Recognition of an EboA family protein by a helical minibinder

A site that mixes nonpolar side chains with charged ones poses a double problem: a partner has to cover the oily surface without stranding charges away from water. The EboA family metabolite traffic protein from Oscillatoriales presented such a site, largely helical, to a 73-residue minibinder. All structures and binding changes described here were computational predictions, not experimental observations.

Target sequence: MSDKHTFGENPPLREEQLAWLKKQQSELLNGGTTQRAFFIAFSLVPRRLGKANWIFSDEDLKTATEICPGWQPQYWRVDALARTLLILSLIQGNPEDYDNILDQLFSAADIDELVALYQALPLLPSPEKYQDRAAEGIRTNMSVVFKAVALHNPYPANYLSEAAWNQMVLKAIFIDCPLHNIIGLDRRTNPNLSQMLIDYAHERWAANRTVTPELWRAMGAFTTDSMAEDLTKVLDHPDPMQQQAGAIACAISNSEKIQSLLASRPELKTVVSQGGFFT

Starting binder: MTIEEMKRRNRRHRRQLEKLIKAVREAKERGEDKDKLFGRQIFLLLLDLLIDQEKRQIERDEEEWRRTGRPPR

Co-folded model of the target and the binder:
């Protein structure tokens, strides 16, 4: 049947872990918790619950996506989820005071605590008020914290300014993050981002370096007539992934000149008609 | 905030509340299918908090409307 005995239907350690967490949640919801008591509980989460990755059923993943479009809890650890539970419990038990408590937490948090804070942002009430915190997470030198904001997270696409969004995408390319892990990448394409991306590509090519094929996806429809020579180079690139990304970018371009680059490349027109970006 | 913007915000929160209530009910009816998914119990607790969060937002909207003299919609 199922492997229920591997976790134990009644394992002393797992029952004690959940009971501890429920106790912390209850104390926060009742509104008498001091800031210090919250910080202690928050810091203890990985010692009490561990840092194991989530294993969700397909049904629970579907539920998560329905309630928060773009939420990908399969990329969370248990400590991040439990910390998110404590954040929401704090907010609900301390509706007049939680802003100051969260501000201090952001300032003092270690790396794993920052990961939980940034992963939780799309679930918080009034999420728009954390735009400056998200931008701060994008500027961090800690790549783990940047990834918690930028990847598998619906917050940036929904709430970042265009300027902060464009900076995030370019930084993701610079540190070799896969752009297909950025939620809302296709939805937030814009002309200024396309200009930043083509300038970046020019700098890379001048140094005899390549760019990720996903760069061309991030340009969306906003390739321009002046990029015709650039996209010709991409379409003629020896790497098939560059060719495919370039062809799709040409096909969807707002520029008829760029679209026309496919006229002499029928094999690439066929690839585009079969569909699919880097997923 | 205009009355039309307030109506859109209220409809958004009410739709979200309906989705959450349905999702929690269905998740609890499924039971625990995989015991190694300790995080599932935490996830269900989180969903309950999200329900309460939407209810509080709707209550705040209704208080704002009472304070401004406009009926809730």
């Amino acid at each position: 049947m199922s492997d229920k005995h591997t976790f134990g239907e009644n394992p002393p350690l797992r029952e004690e872990q959940l009971a501890w967490l429920k106790k912390q949640q209850s104390e926060l919801l009742n509104g008498g918790t001091t800031q210090r008591a919250f910080f202690i509980a928050f810091s203890l989460v990985p010692r009490r619950l561990g840092k194991a990755n989530w294993i969700f059923s397909d049904e629970d993943l579907k539920t998560a996506t329905e309630i928060c479009p773009g939420w990908q809890p399969q990329y969370w650890r248990v400590d991040a989820l439990a910390r998110t539970l404590l954040i929401l419990s704090l907010i609900q038990g301390n509706p007049e005071d939680y802003d100051n408590i969260l501000d201090q937490l952001f300032s003092a948090a270690d790396i794993d605590e920052l990961v939980a804070l940034y992963q939780a942002l799309p679930l918080l009430p009034s999420p728009e008020k954390y735009q400056d915190r998200a931008a701060e997470g994008i500027r961090t030198n800690m790549s783990v914290v940047f990834k918690a904001v930028a990847l598998h997270n619906p917050y940036p696409a929904n709430y970042l300014s265009e300027a902060a969004w464009n900076q995030m995408v370019l930084k993701a390319i610079f540190i070799d993050c896969p752009l297909h892990n950025i939620i809302g990448l296709d939805r937030r394409t814009n002309p200024n981002l396309s200009q930043m991306l083509i300038d970046y590509a020019h700098e890379r090519w001048a140094a005899n370096r390549t760019v990720t094929p996903e760069l061309w996806r991030a340009m969306g429809a906003f390739t321009t007539d002046s990029m015709a020579e650039d996209l010709t180079k991409v379409l003629d690139h020896p790497d098939p992934m560059q060719q495919q990304a370039g062809a799709i970018a040409c096909a969807i371009s707002n520029s008829e000149k760029i679209q026309s680059l496919l006229a002499s490349r029928p094999e690439l027109k066929t690839v585009v008609s079969q569909g699919g970006f880097f997923t | 905030m205009t009355i039309e913007e307030m109506k859109r915000r209220n409809r958004r929160h009410r739709r979200q509340l309906e989705k959450l209530i349905k999702a929690v009910r269905e998740a609890k009816e499924r039971g625990e299918d995989k015991d190694k998914l300790f995080g599932r119990q935490i996830f269900l607790l989180l969903l309950d908090l999200l329900i309460d969060q939407e209810k509080r937002q709707i209550e705040r909207d209704e208080e704002e409307w009472r304070r401004t003299g406009r009926p809730p919609r």

Most of the starting interface came from the binder's second helix, which laid I42, F43, L45, L46, L49 and L50 against a surface including target W54, W71, L81, L85 and L88. The first helix touched the target around E59 to I67. Each mutant was made from, and compared with, the best design so far, called the reference.

1. Q41G/L50E/R56A was predicted to weaken binding greatly. Binder position 41 lost target L18, position 56 lost target Q92, and E50 lay against target I67 instead of L88. A carboxylate among nonpolar groups was a plausible cost, although its effect could not be separated from the two truncations.

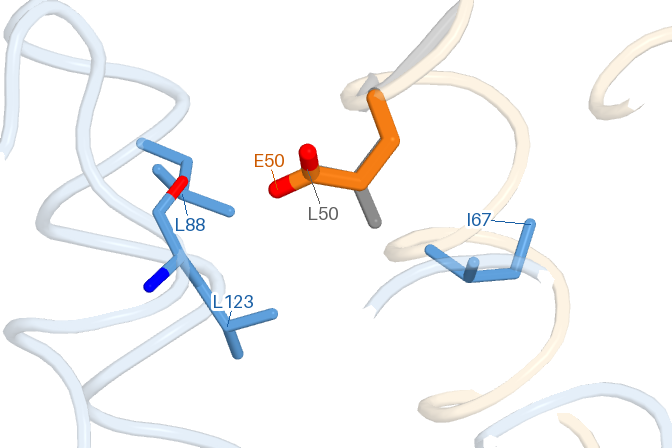
Binder substitution L50E, with the old side chain in gray, the new one in orange, and target I67, L88 and L123 in blue. Each close-up shows one of several predicted models, with close polar atoms joined by dashes; the discussion ignores those that don't recur across predictions.

2. D35W was expected to hurt. The aspartate residue had made a backbone hydrogen bond to target R14, whereas tryptophan found no lasting partner. The large ring apparently offered nothing in exchange for that polar contact.

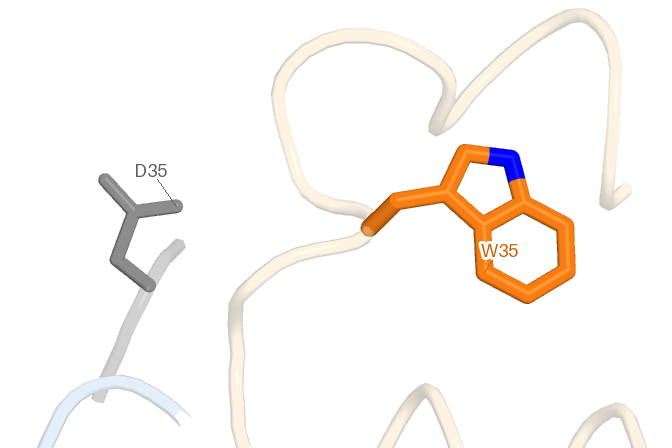
D35W, with the old binder superimposed on the new pose and no target residue near enough to draw.

3. For Q41R the predicted effect was positive, and this mutant became the reference. Arginine kept the packing against target L18 and added a salt bridge to target E15. That pairing seemed to outweigh both the nearby positive charge of target K22 and the loss of a salt bridge between binder R40 and target D60.

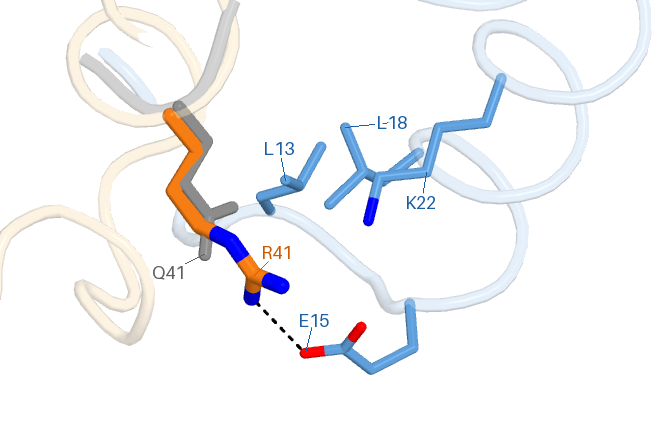
Q41R beside target L13, E15, L18 and K22.

4. The F43Y mutant was expected to be a weaker binder. Tyrosine stayed against target W54, D60 and W71 and formed a hydrogen bond to the D60 backbone, but no longer touched T63. The new bond probably did not repay the cost of taking a hydroxyl out of water and fitting it into this pocket.

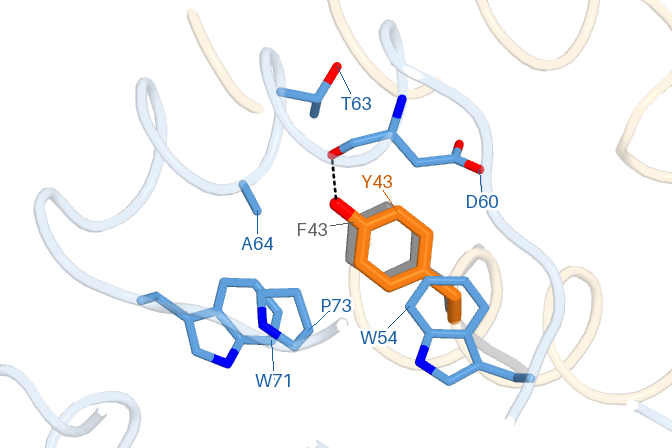
F43Y among target W54, D60, T63, A64, W71 and P73.

5. I42M/L46W/R56N was expected to hurt badly. Methionine exchanged target L21 for V78 and A82, tryptophan added target W71, L81 and L123 to the leucine's partners, and asparagine only grazed target Q92. Binder F43 meanwhile lost target W71, suggesting that added bulk disturbed neighboring packing, though no single substitution could be blamed.

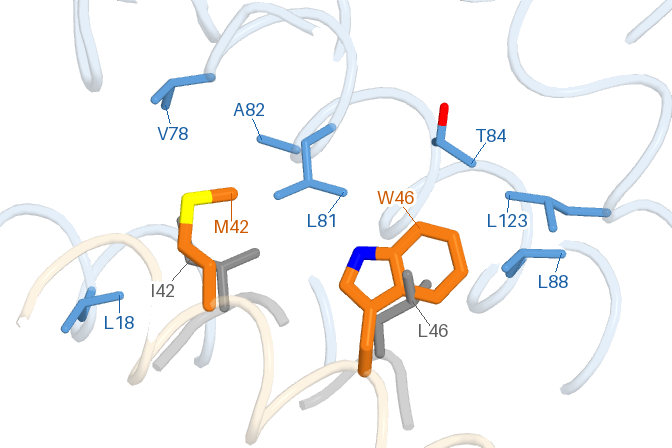
L46W and I42M with target L18, V78, L81, A82, T84, L88 and L123.

6. The predicted effect of E32P/R40E/F43D was strongly negative, and the binder could no longer be placed reliably. In the reference, R40 had rested on target F56 and S57, and F43 on target W54, D60, T63 and W71. Removing the ring while bringing two acids toward target D60 was a likely cause.

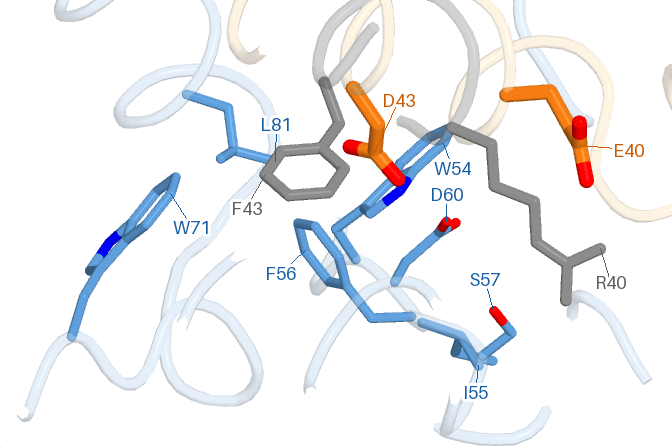
F43D and R40E with target W54, I55, F56, S57, D60, W71 and L81.

7. E32K/K36A/Q53F was predicted to weaken binding. The binder's loop shed a negative charge near target D60, and A36 gained a backbone hydrogen bond to target R14. F53 spread over target L88, I91, Q92 and P125 but lacked the glutamine's hydrogen bond to the backbone of target L123. That loss, with reduced packing by the first helix, may have outweighed the gains.

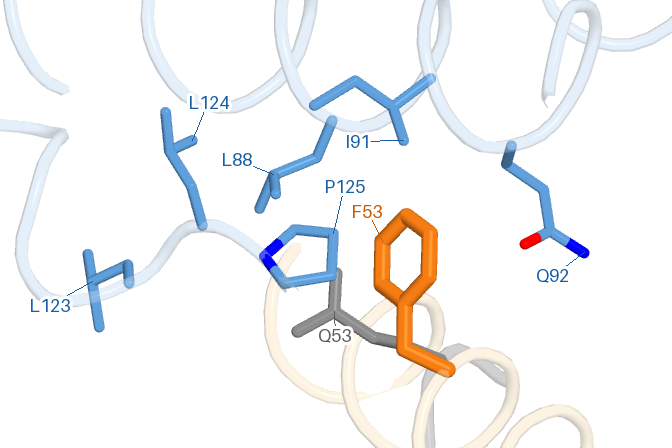
Q53F with target L88, I91, Q92, L123, L124 and P125.

8. A23Q was expected to give a much weaker binder. The alanine, on the first helix, had fitted against target T63, while glutamine reached target E66 and I67 instead. Binder Q16 lost its packing on target I67, and binder F43 lost T63. In this pose there seemed to be too little room for a longer side chain.

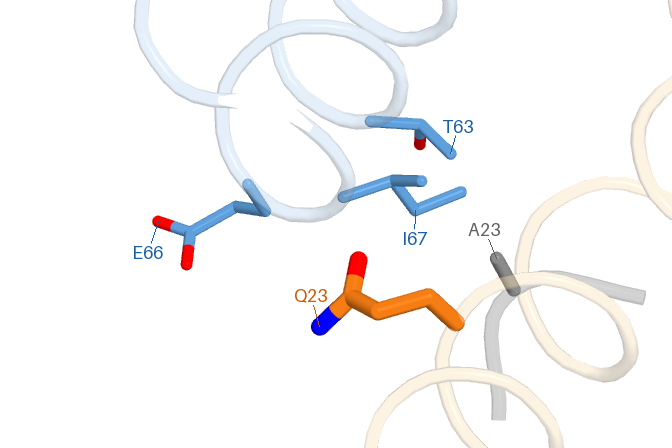
A23Q beside target T63, E66 and I67.

9. F38P left predicted binding about the same and was not kept. Phenylalanine had touched target L13 and V78; proline met target N10, A52 and I55, with a hydrogen bond between its backbone and that of I55. Proline is often tolerated near the start of a helix, and the new contacts may have offset those lost.

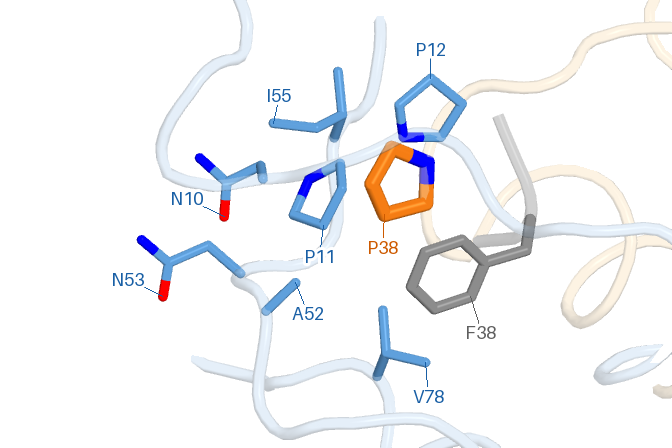
F38P with target N10, A52, I55, V78 and their neighbors.

10. K36L/F38W/L45Y was predicted to weaken binding sharply. Position 36 still only brushed the target, W38 added target L49, and Y45 kept the leucine's partners, target K22 and L85. Binder G39 lost its hydrogen bond to target W54, and binder F43 lost target T63, but these modest changes did not readily explain so large an effect.

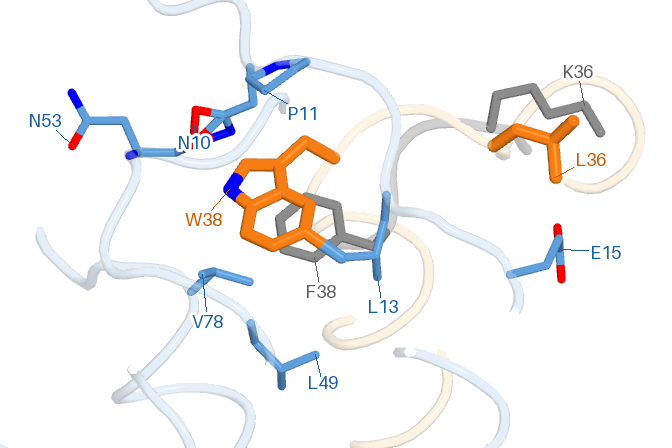
F38W and K36L with target N10, P11, L13, E15, L49, N53 and V78.

11. For R41K the predicted effect was negative. Lysine preserved the charge and the contact with target L18, but not the salt bridge to target E15. The arginine's advantage therefore seemed to depend on the reach and shape of its guanidinium group rather than on charge alone.

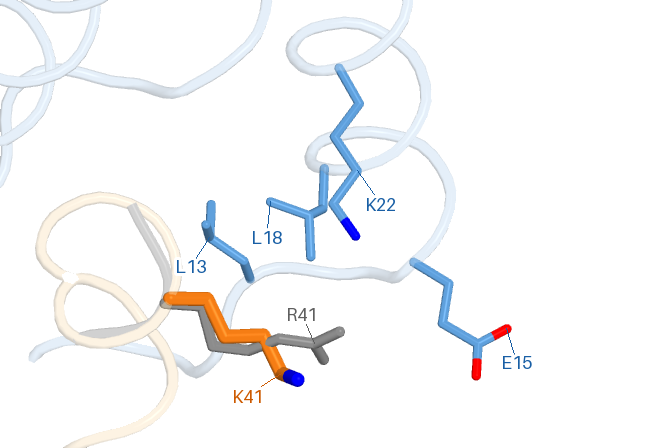
R41K beside target L13, E15, L18 and K22.

12. L46F was expected to hurt severely. The ring retained target T84, L85 and L88 and also reached W71, L81 and L123, yet binder Q16, A23 and L47 lost packing against target I67 or T63. As with tryptophan earlier, a larger residue at this central position may have wedged other parts of the interface apart.

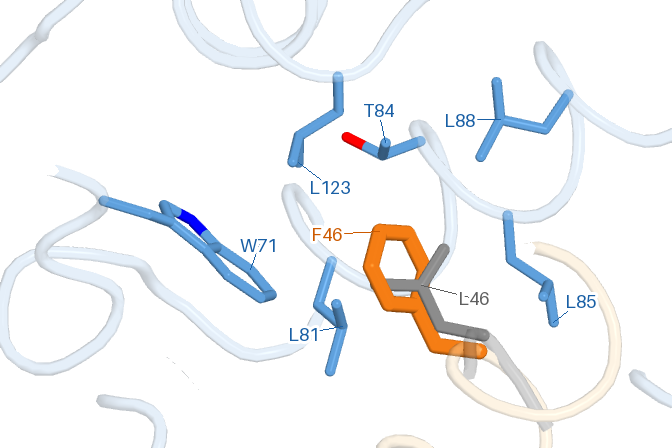
L46F among target W71, L81, T84, L85, L88 and L123.

13. G39Q/F43H/L50K had a strongly negative predicted effect and yielded no dependable pose. Previously, the backbone of G39 had hydrogen-bonded to target W54, F43 had lain against target W54 and W71, and L50 had touched target L88. More polar side chains presumably suited this nonpolar stretch poorly, though their separate costs were unknown.

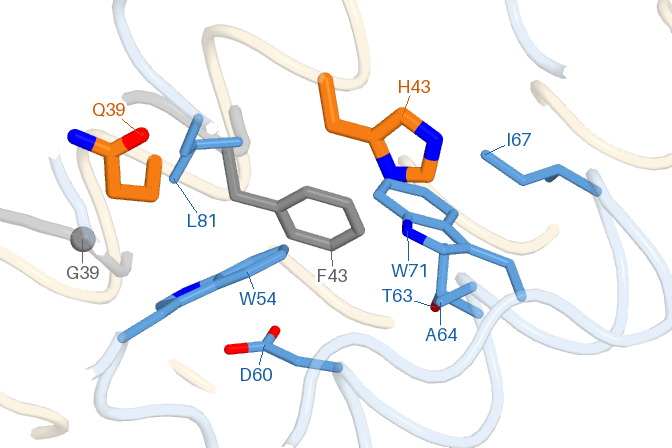
F43H and G39Q, superimposed on the earlier design's pose, with target W54, D60, T63, A64, I67, W71 and L81.

14. F38V/R41F/R56S was predicted to strengthen binding, and all three substitutions passed into the new reference. V38 lay against target R14, and S56 let go of target Q92. F41 gave up the salt bridge to target E15 but packed against target L18 and K22, without the arginine's repulsion of that lysine. The pose also shifted: binder H13 took over from Q16 at target I67, and binder L20 moved to target E59. The gain could not be assigned to any one substitution.

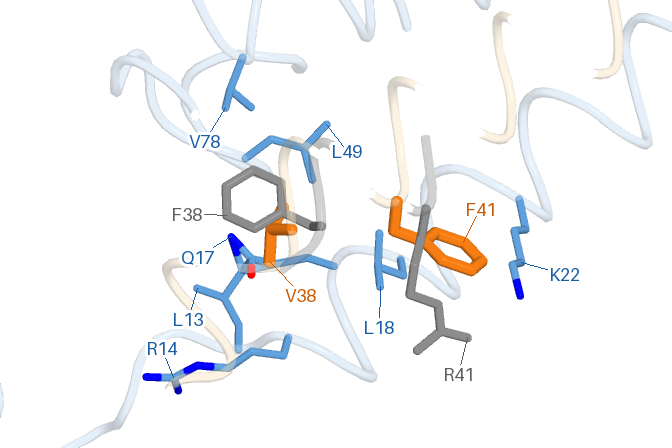
F38V and R41F with target L13, R14, Q17, L18, K22, L49 and V78.

15. L49F was expected to make little difference, so the leucine stayed. Phenylalanine kept target L85, L88 and S89 and extended to L29 and Q92. This position apparently had room for a ring but drew no net benefit from it.

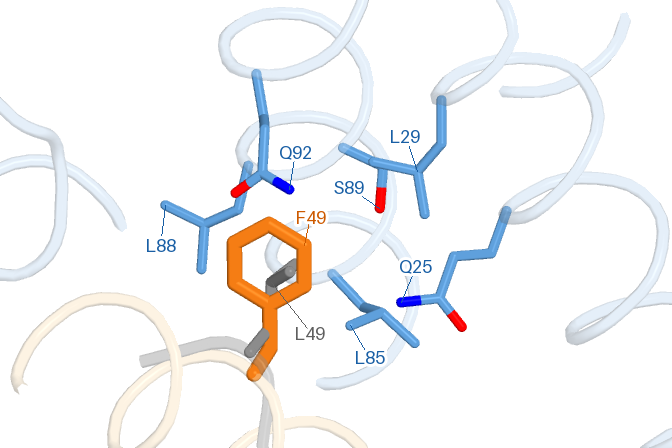
L49F with target Q25, L29, L85, L88, S89 and Q92.

16. A23Q, repeated on the new reference, had an essentially neutral predicted effect and was not adopted. In the shifted pose the alanine had no stable contact. Glutamine formed a hydrogen bond to target E59, which also paired with binder K19. The earlier penalty thus seemed to reflect a close approach to target T63 that no longer existed.

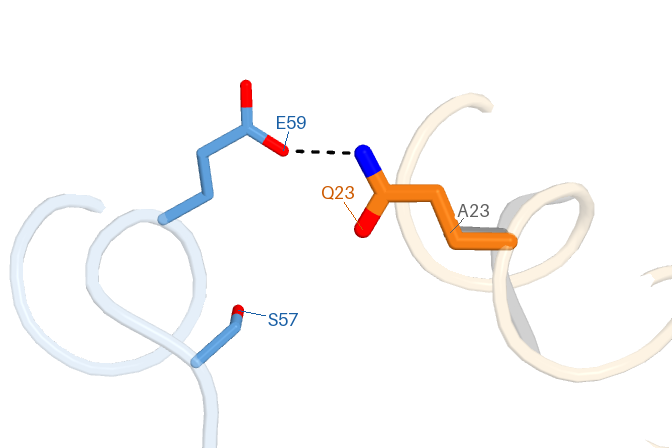
A23Q beside target S57 and E59.

17. The K34E/F41Q/E64D mutant was expected to be a far weaker binder. E34 gained a salt bridge and a backbone hydrogen bond to target R14, while position 64 remained without a steady partner. Q41 kept target L18 but lost K22, and binder L20 returned to target I67 as binder H13 left it. Removal of the ring was a plausible cause, although it was not tested alone.

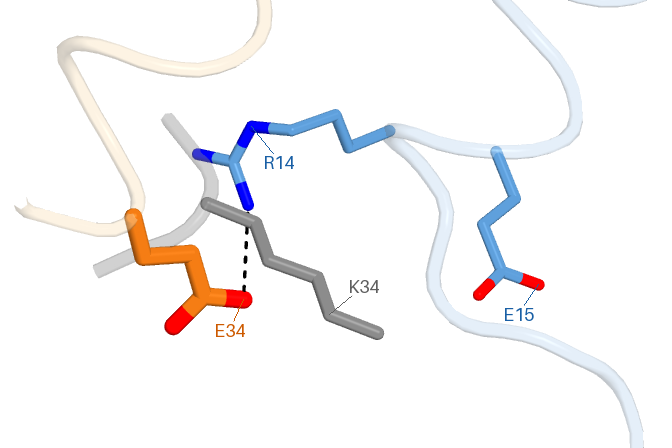
K34E beside target R14 and E15.

The best design was mutant 14, which differed from the start by F38V/Q41F/R56S. It was expected to be a much stronger binder than the starting design, and its interface was modelled with confidence.

Final binder: MTIEEMKRRNRRHRRQLEKLIKAVREAKERGEDKDKLVGRFIFLLLLDLLIDQEKSQIERDEEEWRRTGRPPR

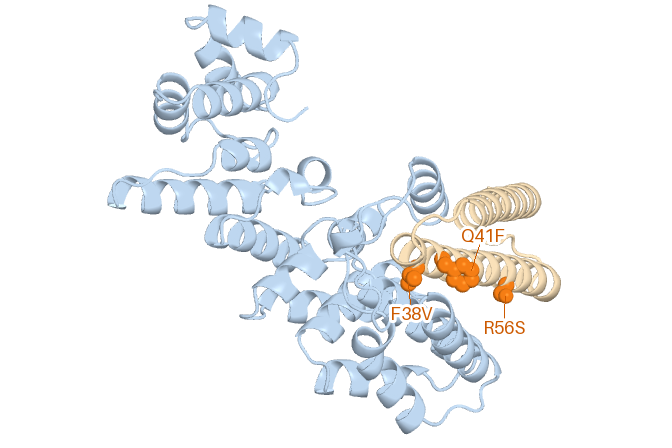
The final complex, with the target in pale blue, the binder in pale orange, and the side chains changed by F38V/Q41F/R56S as orange spheres.

The predictions favored a closely fitted nonpolar face on the binder's second helix. F43 sat against target W54, W71, P73 and L81, and L46 against target W71, T84 and L85. Binder I42, L45, L47, L49 and L50 completed that face. Around it, binder K28, D35 and R40 formed salt bridges with target E15, R14 and D60, respectively. Binder position 41 did best with a side chain that covered target L18 and engaged a neighbor as well: arginine with target E15 or, alongside V38 and S56, phenylalanine with target K22. Binder position 38 did not need an aromatic ring, and position 49 accepted leucine or phenylalanine.

The predictions argued against aromatic bulk at binder position 46, tyrosine at 43, and glutamine at 23 when that position lay against target T63. They also disfavored charged or more polar residues at 43 and 50, though that evidence came mostly from combined substitutions. Overall, they favored preserving the fit of the nonpolar core over simply adding contacts.